# A nanobody against ribosomal protein uL30

A helix-borne proline, with a methionine one turn away, marks this site on large ribosomal subunit protein uL30 from unclassified Candidatus Heimdallarchaeota. All structures and effects on binding described here come from computation, not experiment.

Target, possibly a single domain: MSEDKVNQKAYAIIRLRGTVNRDYNLETTLKLLRLHKPNHCSIYPVNGPLEGMLRKSKDLVTWGEIDADTVEHLLKKRGELPGKQNKLTDEFVKANSEYKGIKDFAKAVASGDAKLTDIPELQPVFRLNPPKKGFKSLKYSTFQGGDLGYRGDEIKSLINRMA

Starting nanobody: QVQLQESGGGLVQAGGSLRVSCAASGRSLDDYIVAWFRQAPGKEREFLAAMISPDYTEYGDSVRGRFTISRDYAKNSVDLQLDGLRPEDTAVYYCAAVEPGYPINRPSNYAYWGQGTQVTVSS

Folding the sequences together gives this model.
Amino acid sequence: MSEDKVNQKAYAIIRLRGTVNRDYNLETTLKLLRLHKPNHCSIYPVNGPLEGMLRKSKDLVTWGEIDADTVEHLLKKRGELPGKQNKLTDEFVKANSEYKGIKDFAKAVASGDAKLTDIPELQPVFRLNPPKKGFKSLKYSTFQGGDLGYRGDEIKSLINRMA
Amino acid sequence: QVQLQESGGGLVQAGGSLRVSCAASGRSLDDYIVAWFRQAPGKEREFLAAMISPDYTEYGDSVRGRFTISRDYAKNSVDLQLDGLRPEDTAVYYCAAVEPGYPINRPSNYAYWGQGTQVTVSS
């Protein structure tokens, strides 16, 4: 019965650019995704509405399927609770959720079974550094040799260069 | 927290039109996906339409082509224009709000609800 489980997935989404000409609709869409500034990263379960929002903002973001190991890495390195130097811990996750720790939670996030907001007080966005070695181009999509838009499983290597 | 309140319901003859509005206080509606549902007596809540983002909307099959969801920035509201009304559209109309990452057509996914506004369509 465990092998009957339908695979679900999550996107990691990184905002790469600010908007131009005060485009209110794009800023609102990015704020809905919790992507207030460049180099911020959010994670959501994949669904039709999310894919629609990403297509509308494709010139400002990049996204792709994230795995449990990369989510765990993000949570351990960039997971923040309210307060000064208050990092996410296994103990906090265990005390405030059904999960046994960060690794267990990361599996659920990567499979689309959980969202970052399922842990109370956890910052629902990761603040990342600019990538080591920079971007190829913020003008062109990944299919055109740049960095914008869908990048599939290559999102993991980008996150590793930014975390 | 956001608090939602519907208005604009009433009695209308079949074939008529009404506009219902969902106003917010506490937080901006720009922070949420906003949807309209309805519930007729003895029925489950039915998805009607969602404002996923300002220029991205989706509709339930039963109302596609007759109902139009829109955002009114001056009133800070999400409105549903109800055209071509039929007696079977009689229901309490609810607005609801949720963060992204949930299927939009399931009432249980919505965190915030208004109290509802009654729409009654006479033959």

Numbering runs sequentially along each chain, not by an antibody scheme. Every mutation is in the binder, and the starting design is the first lead.

## Candidate 1

D55 in CDR2 makes a backbone hydrogen bond with target K56. What does D55L do?

Result: Predicted affinity is lower, and no reliable pose emerges. Losing a negative charge near the lysine may matter in this background.

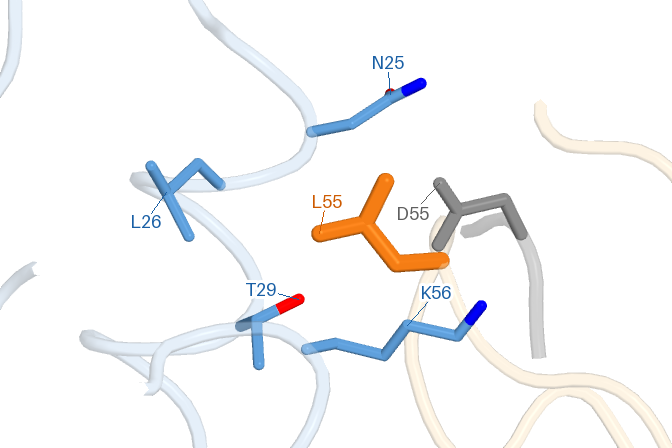
D55L near target N25, L26, T29 and K56, with old side chains gray, new ones orange and target residues blue. Only one of the repeated predictions is pictured each time, with dashes for its possible hydrogen bonds; a bond that most other predictions lack is treated as absent in the text.

## Candidate 2

S53 in CDR2 grazes target T29, L32, M53 and K56, while P103 in CDR3 brushes target N47. How do S53G and P103I fare?

Result: The pair is expected to hurt badly and leaves the placement uncertain. Either mutation could loosen its loop.

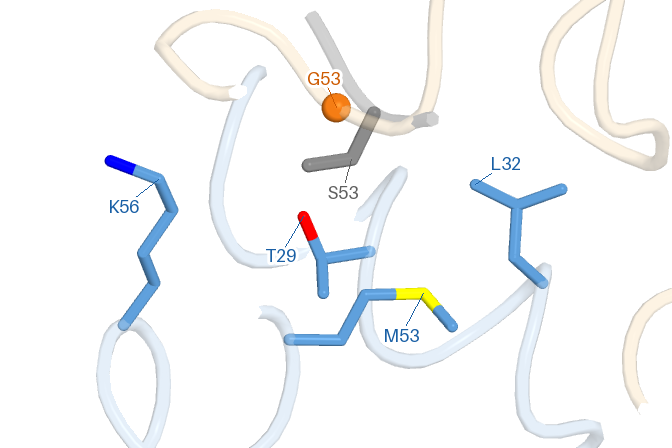
S53G overlaid on the earlier pose, near target T29, L32, M53 and K56.

## Candidate 3

Y32 in CDR1 skims target L32, and G101 in CDR3 lightly meets target Y44, P45, N47 and K115. What follows from Y32L with G101A?

Result: The modelled interface deteriorates sharply, with no dependable pose. Such faint contacts explain little, though loop shape may be involved.

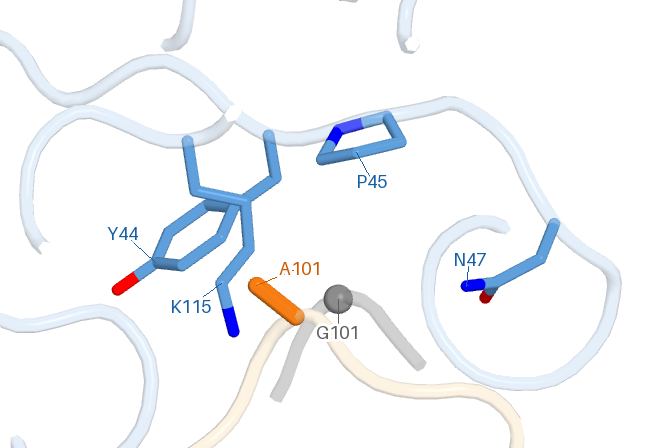
G101A overlaid on the earlier pose, near target Y44, P45, N47 and K115.

## Candidate 4

N105 in CDR3 has no lasting target contact. Does N105T matter?

Result: It is predicted to strengthen binding and joins the current lead. T105 just reaches target E3, and binder D30 gains packing against target K31. The branched threonine may steady the loop.

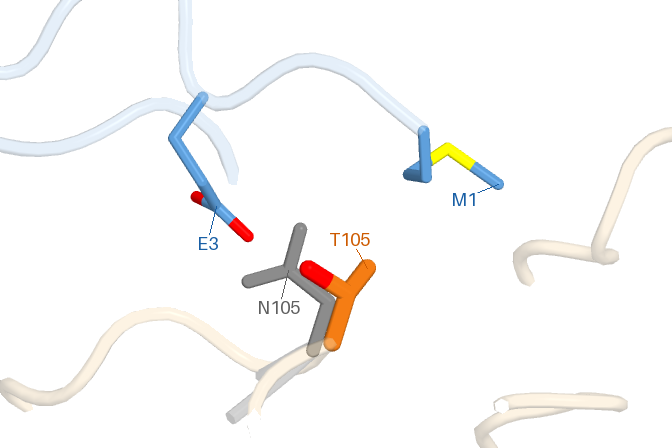
N105T near target M1 and E3.

## Candidate 5

P100 in CDR3 rests against target L32, Y44 and M53. What is the effect of P100V?

Result: The mutation is predicted to be very damaging, and no convincing pose remains. Valine is also nonpolar, but this version of the binder may depend on proline's rigidity.

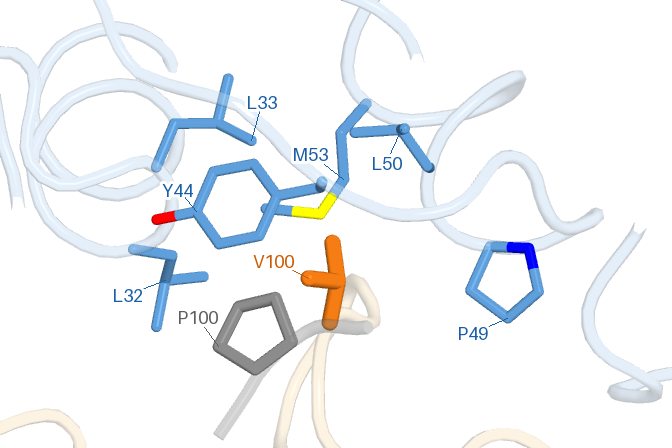
P100V among target L32, L33, Y44, P49, L50 and M53.

## Candidate 6

In CDR1, S28 grazes target K31 and I33 grazes target L32. Binder G101 still skims target Y44, P45, N47 and K115. What about S28N, I33V and G101L?

Result: Predicted affinity is much lower, without a credible placement. Leucine may crowd the space glycine occupies, but no mutation is isolated.

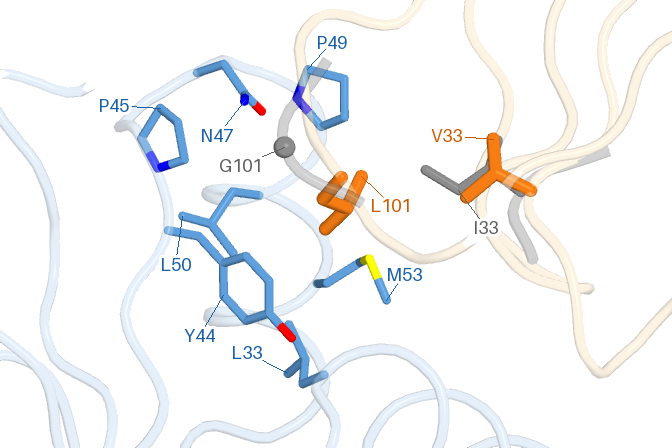
G101L and I33V near target L33, Y44, P45, N47, P49, L50 and M53.

## Candidate 7

I52 in CDR2 lies against target P49 and M53. How does I52S compare?

Result: It is predicted to weaken binding greatly, leaving the pose unresolved. A small, polar serine probably cannot cover this hydrophobic patch.

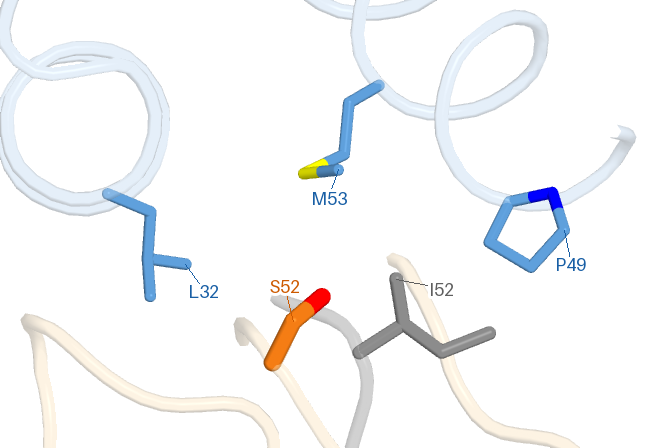
I52S overlaid on the earlier pose, near target L32, P49 and M53.

## Candidate 8

E99 in CDR3 forms a salt bridge with target R34. What happens with E99H?

Result: The modelled interface deteriorates severely and has no settled pose. Mostly neutral histidine presumably cannot replace the carboxylate paired with the arginine.

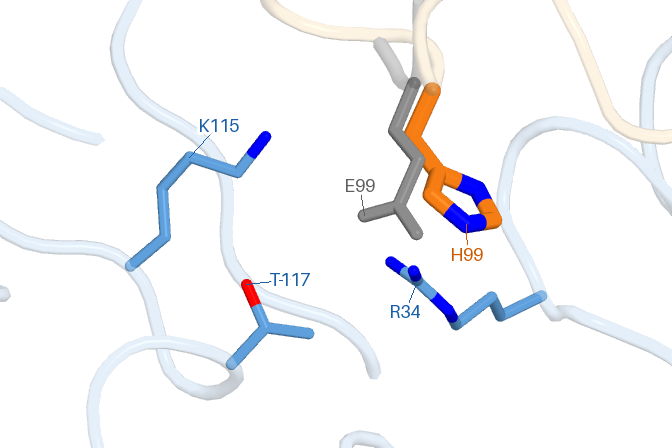
E99H overlaid on the earlier pose, near target R34, K115 and T117.

## Candidate 9

Binder S53 now presses on target T29, and binder T105 grazes target E3. What do S53A and T105N bring?

Result: They are expected to hurt. A53 only skims target T29, L32 and M53, and N105 has no stable partner, although binder G101 gains a backbone hydrogen bond with target N47. Undoing the earlier threonine gain may suffice to explain this.

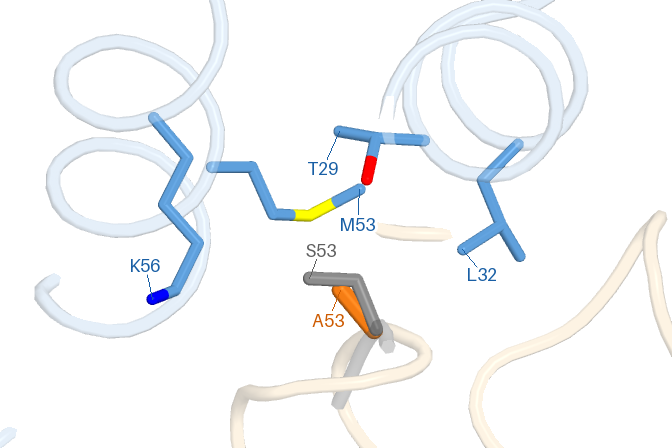
S53A near target T29, L32, M53 and K56.

## Candidate 10

Binder G101 keeps its light contacts, while binder P103 now leans on target E3. How do G101K and P103A perform?

Result: Predicted affinity is lower, and the nanobody adopts another pose. K101 lies against target E91, A103 meets target P120 and E121, and both make backbone hydrogen bonds with target N96. A long lysine may not fit the original site.

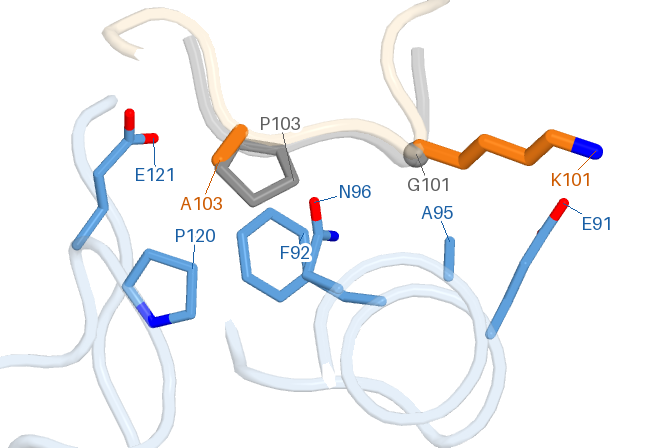
G101K and P103A near target E91, F92, A95, N96, P120 and E121, with the old binder overlaid on the new pose.

## Candidate 11

D31 in CDR1 forms a salt bridge with target K31, and binder P100 contacts target L32, Y44 and M53. What comes of D31Y with P100V?

Result: The combination is predicted to be advantageous and becomes the current lead. Y31 packs against target K31, binder D30 loses its packing there, and V100 keeps proline's partners. Only D31Y separates this from candidate 5, so the tyrosine appears to make valine acceptable, perhaps by covering the lysine's hydrocarbon stem.

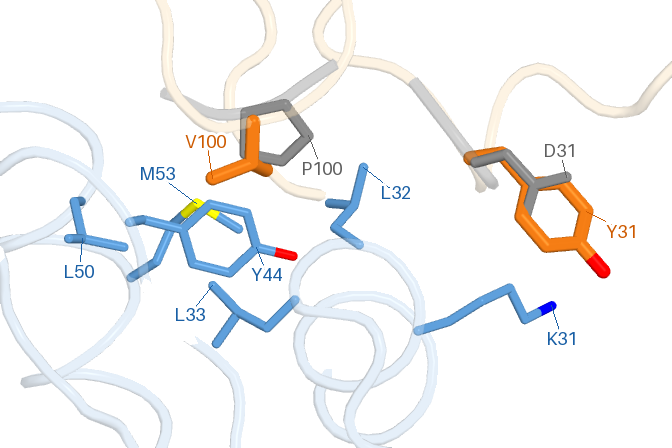
P100V and D31Y near target K31, L32, L33, Y44, L50 and M53.

## Candidate 12

Binder I52 covers target P49 and M53. Y102 in CDR3 makes a backbone hydrogen bond with target N47, and both packs and hydrogen-bonds with target K115. What do I52R and Y102S do?

Result: They are expected to hurt considerably, and no trustworthy pose appears. Charge on the hydrophobic patch, loss of the ring, or both could be responsible.

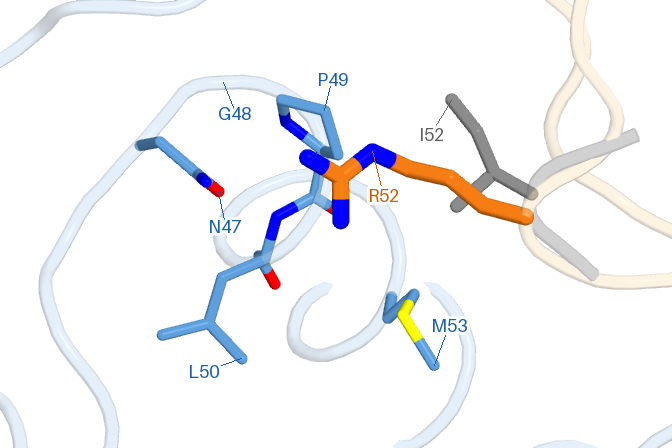
I52R overlaid on the earlier pose, near target N47, G48, P49, L50 and M53.

## Candidate 13

Binder D55 has packing and a backbone hydrogen bond with target K56, Y59 in CDR2 lacks a regular partner, and binder G101 brushes target Y44, P45 and K115. How do D55G, Y59R and G101A fare?

Result: The trio is predicted to be highly damaging, with the placement unclear. Lost packing at position 55 or crowding at 101 may contribute.

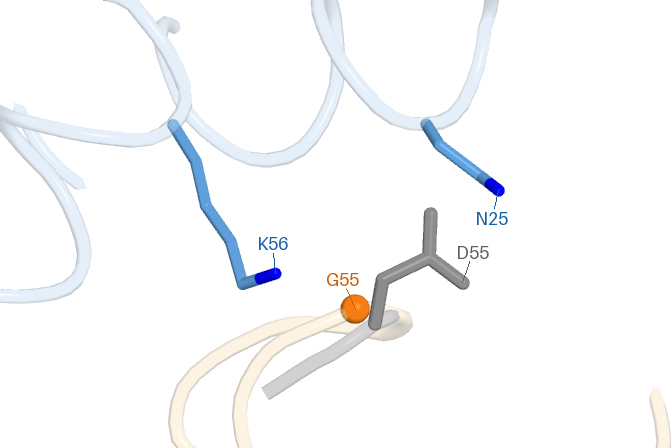
D55G overlaid on the earlier pose, near target N25 and K56.

## Candidate 14

Binder D55 still engages target K56, whereas V98 and R106 in CDR3 have no persistent target contacts. What is the effect of D55L, V98I and R106E?

Result: The modelled interface improves, and all three enter the current lead. L55 nestles against target N25, L26 and K56, E106 grazes target D4, and I98 has no steady partner. Binder F47 now contacts target M1, and binder S53 packs and hydrogen-bonds with target T29, while binder Y56 loses its packing on target K56. Since D55L alone is predicted to weaken the starting design, leucine's value seems to depend on its surroundings.

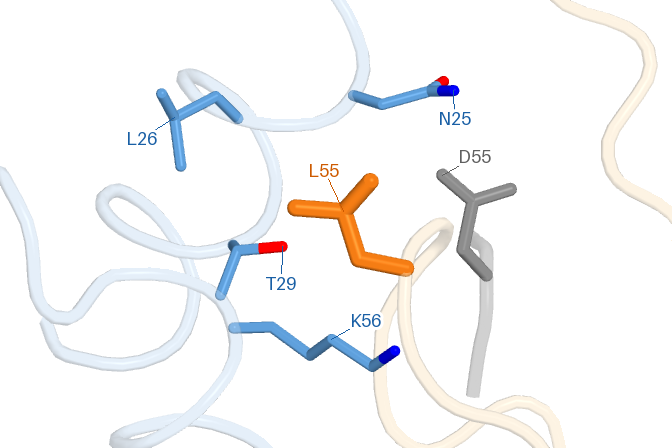
D55L near target N25, L26, T29 and K56.

## Candidate 15

D30 in CDR1 rests on target T28 and forms a salt bridge with target K31. Binder I33 skims target L32, and binder V100 contacts target L32, Y44 and M53. What follows from D30I, I33V and V100Y?

Result: Predicted affinity is far lower, and the pose cannot be established. The lost charge pair and an oversized ring at position 100 are both plausible causes.

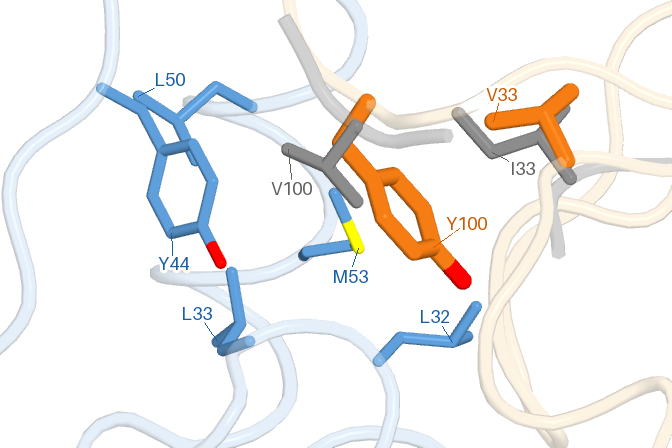
V100Y and I33V overlaid on the earlier pose, near target L32, L33, Y44, L50 and M53.

## What the target wants

Candidate 14 is the best overall, carrying D31Y, D55L, V98I, P100V, N105T and R106E. Its pose is confidently modelled, and its predicted binding is much stronger than the starting design's.

Final sequence: QVQLQESGGGLVQAGGSLRVSCAASGRSLDYYIVAWFRQAPGKEREFLAAMISPLYTEYGDSVRGRFTISRDYAKNSVDLQLDGLRPEDTAVYYCAAIEVGYPITEPSNYAYWGQGTQVTVSS

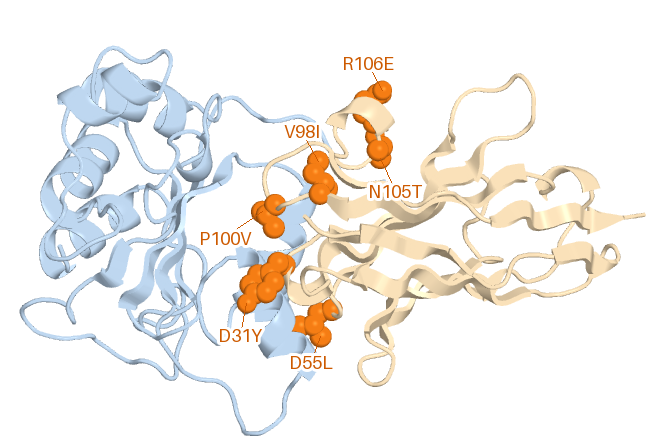
The final complex, with the target pale blue, the binder pale orange and side chains that differ from the start as orange spheres.

The predictions favor hydrophobic I52 over target P49 and M53, acidic E99 opposite target R34, and threonine at 105, which ends up hydrogen-bonded to target D4. Single mutations support these three choices.

Other preferences rest on combinations or modelled contacts. Binder D30 and Y31 offer target K31 a charge and a ring, binder S53 hydrogen-bonds to target T29, and binder Y56, Y73 and Y102 lie against target P49, Y24 and K115, respectively. Position 100 seems to suit a compact nonpolar side chain, with V100, like L55, favored only alongside other changes.

The predictions argue against polar replacements at binder position 52 and against removing the charge at 99. Glycine is the cautious choice at 101, where every replacement, always tested with other mutations, accompanies lower predicted affinity.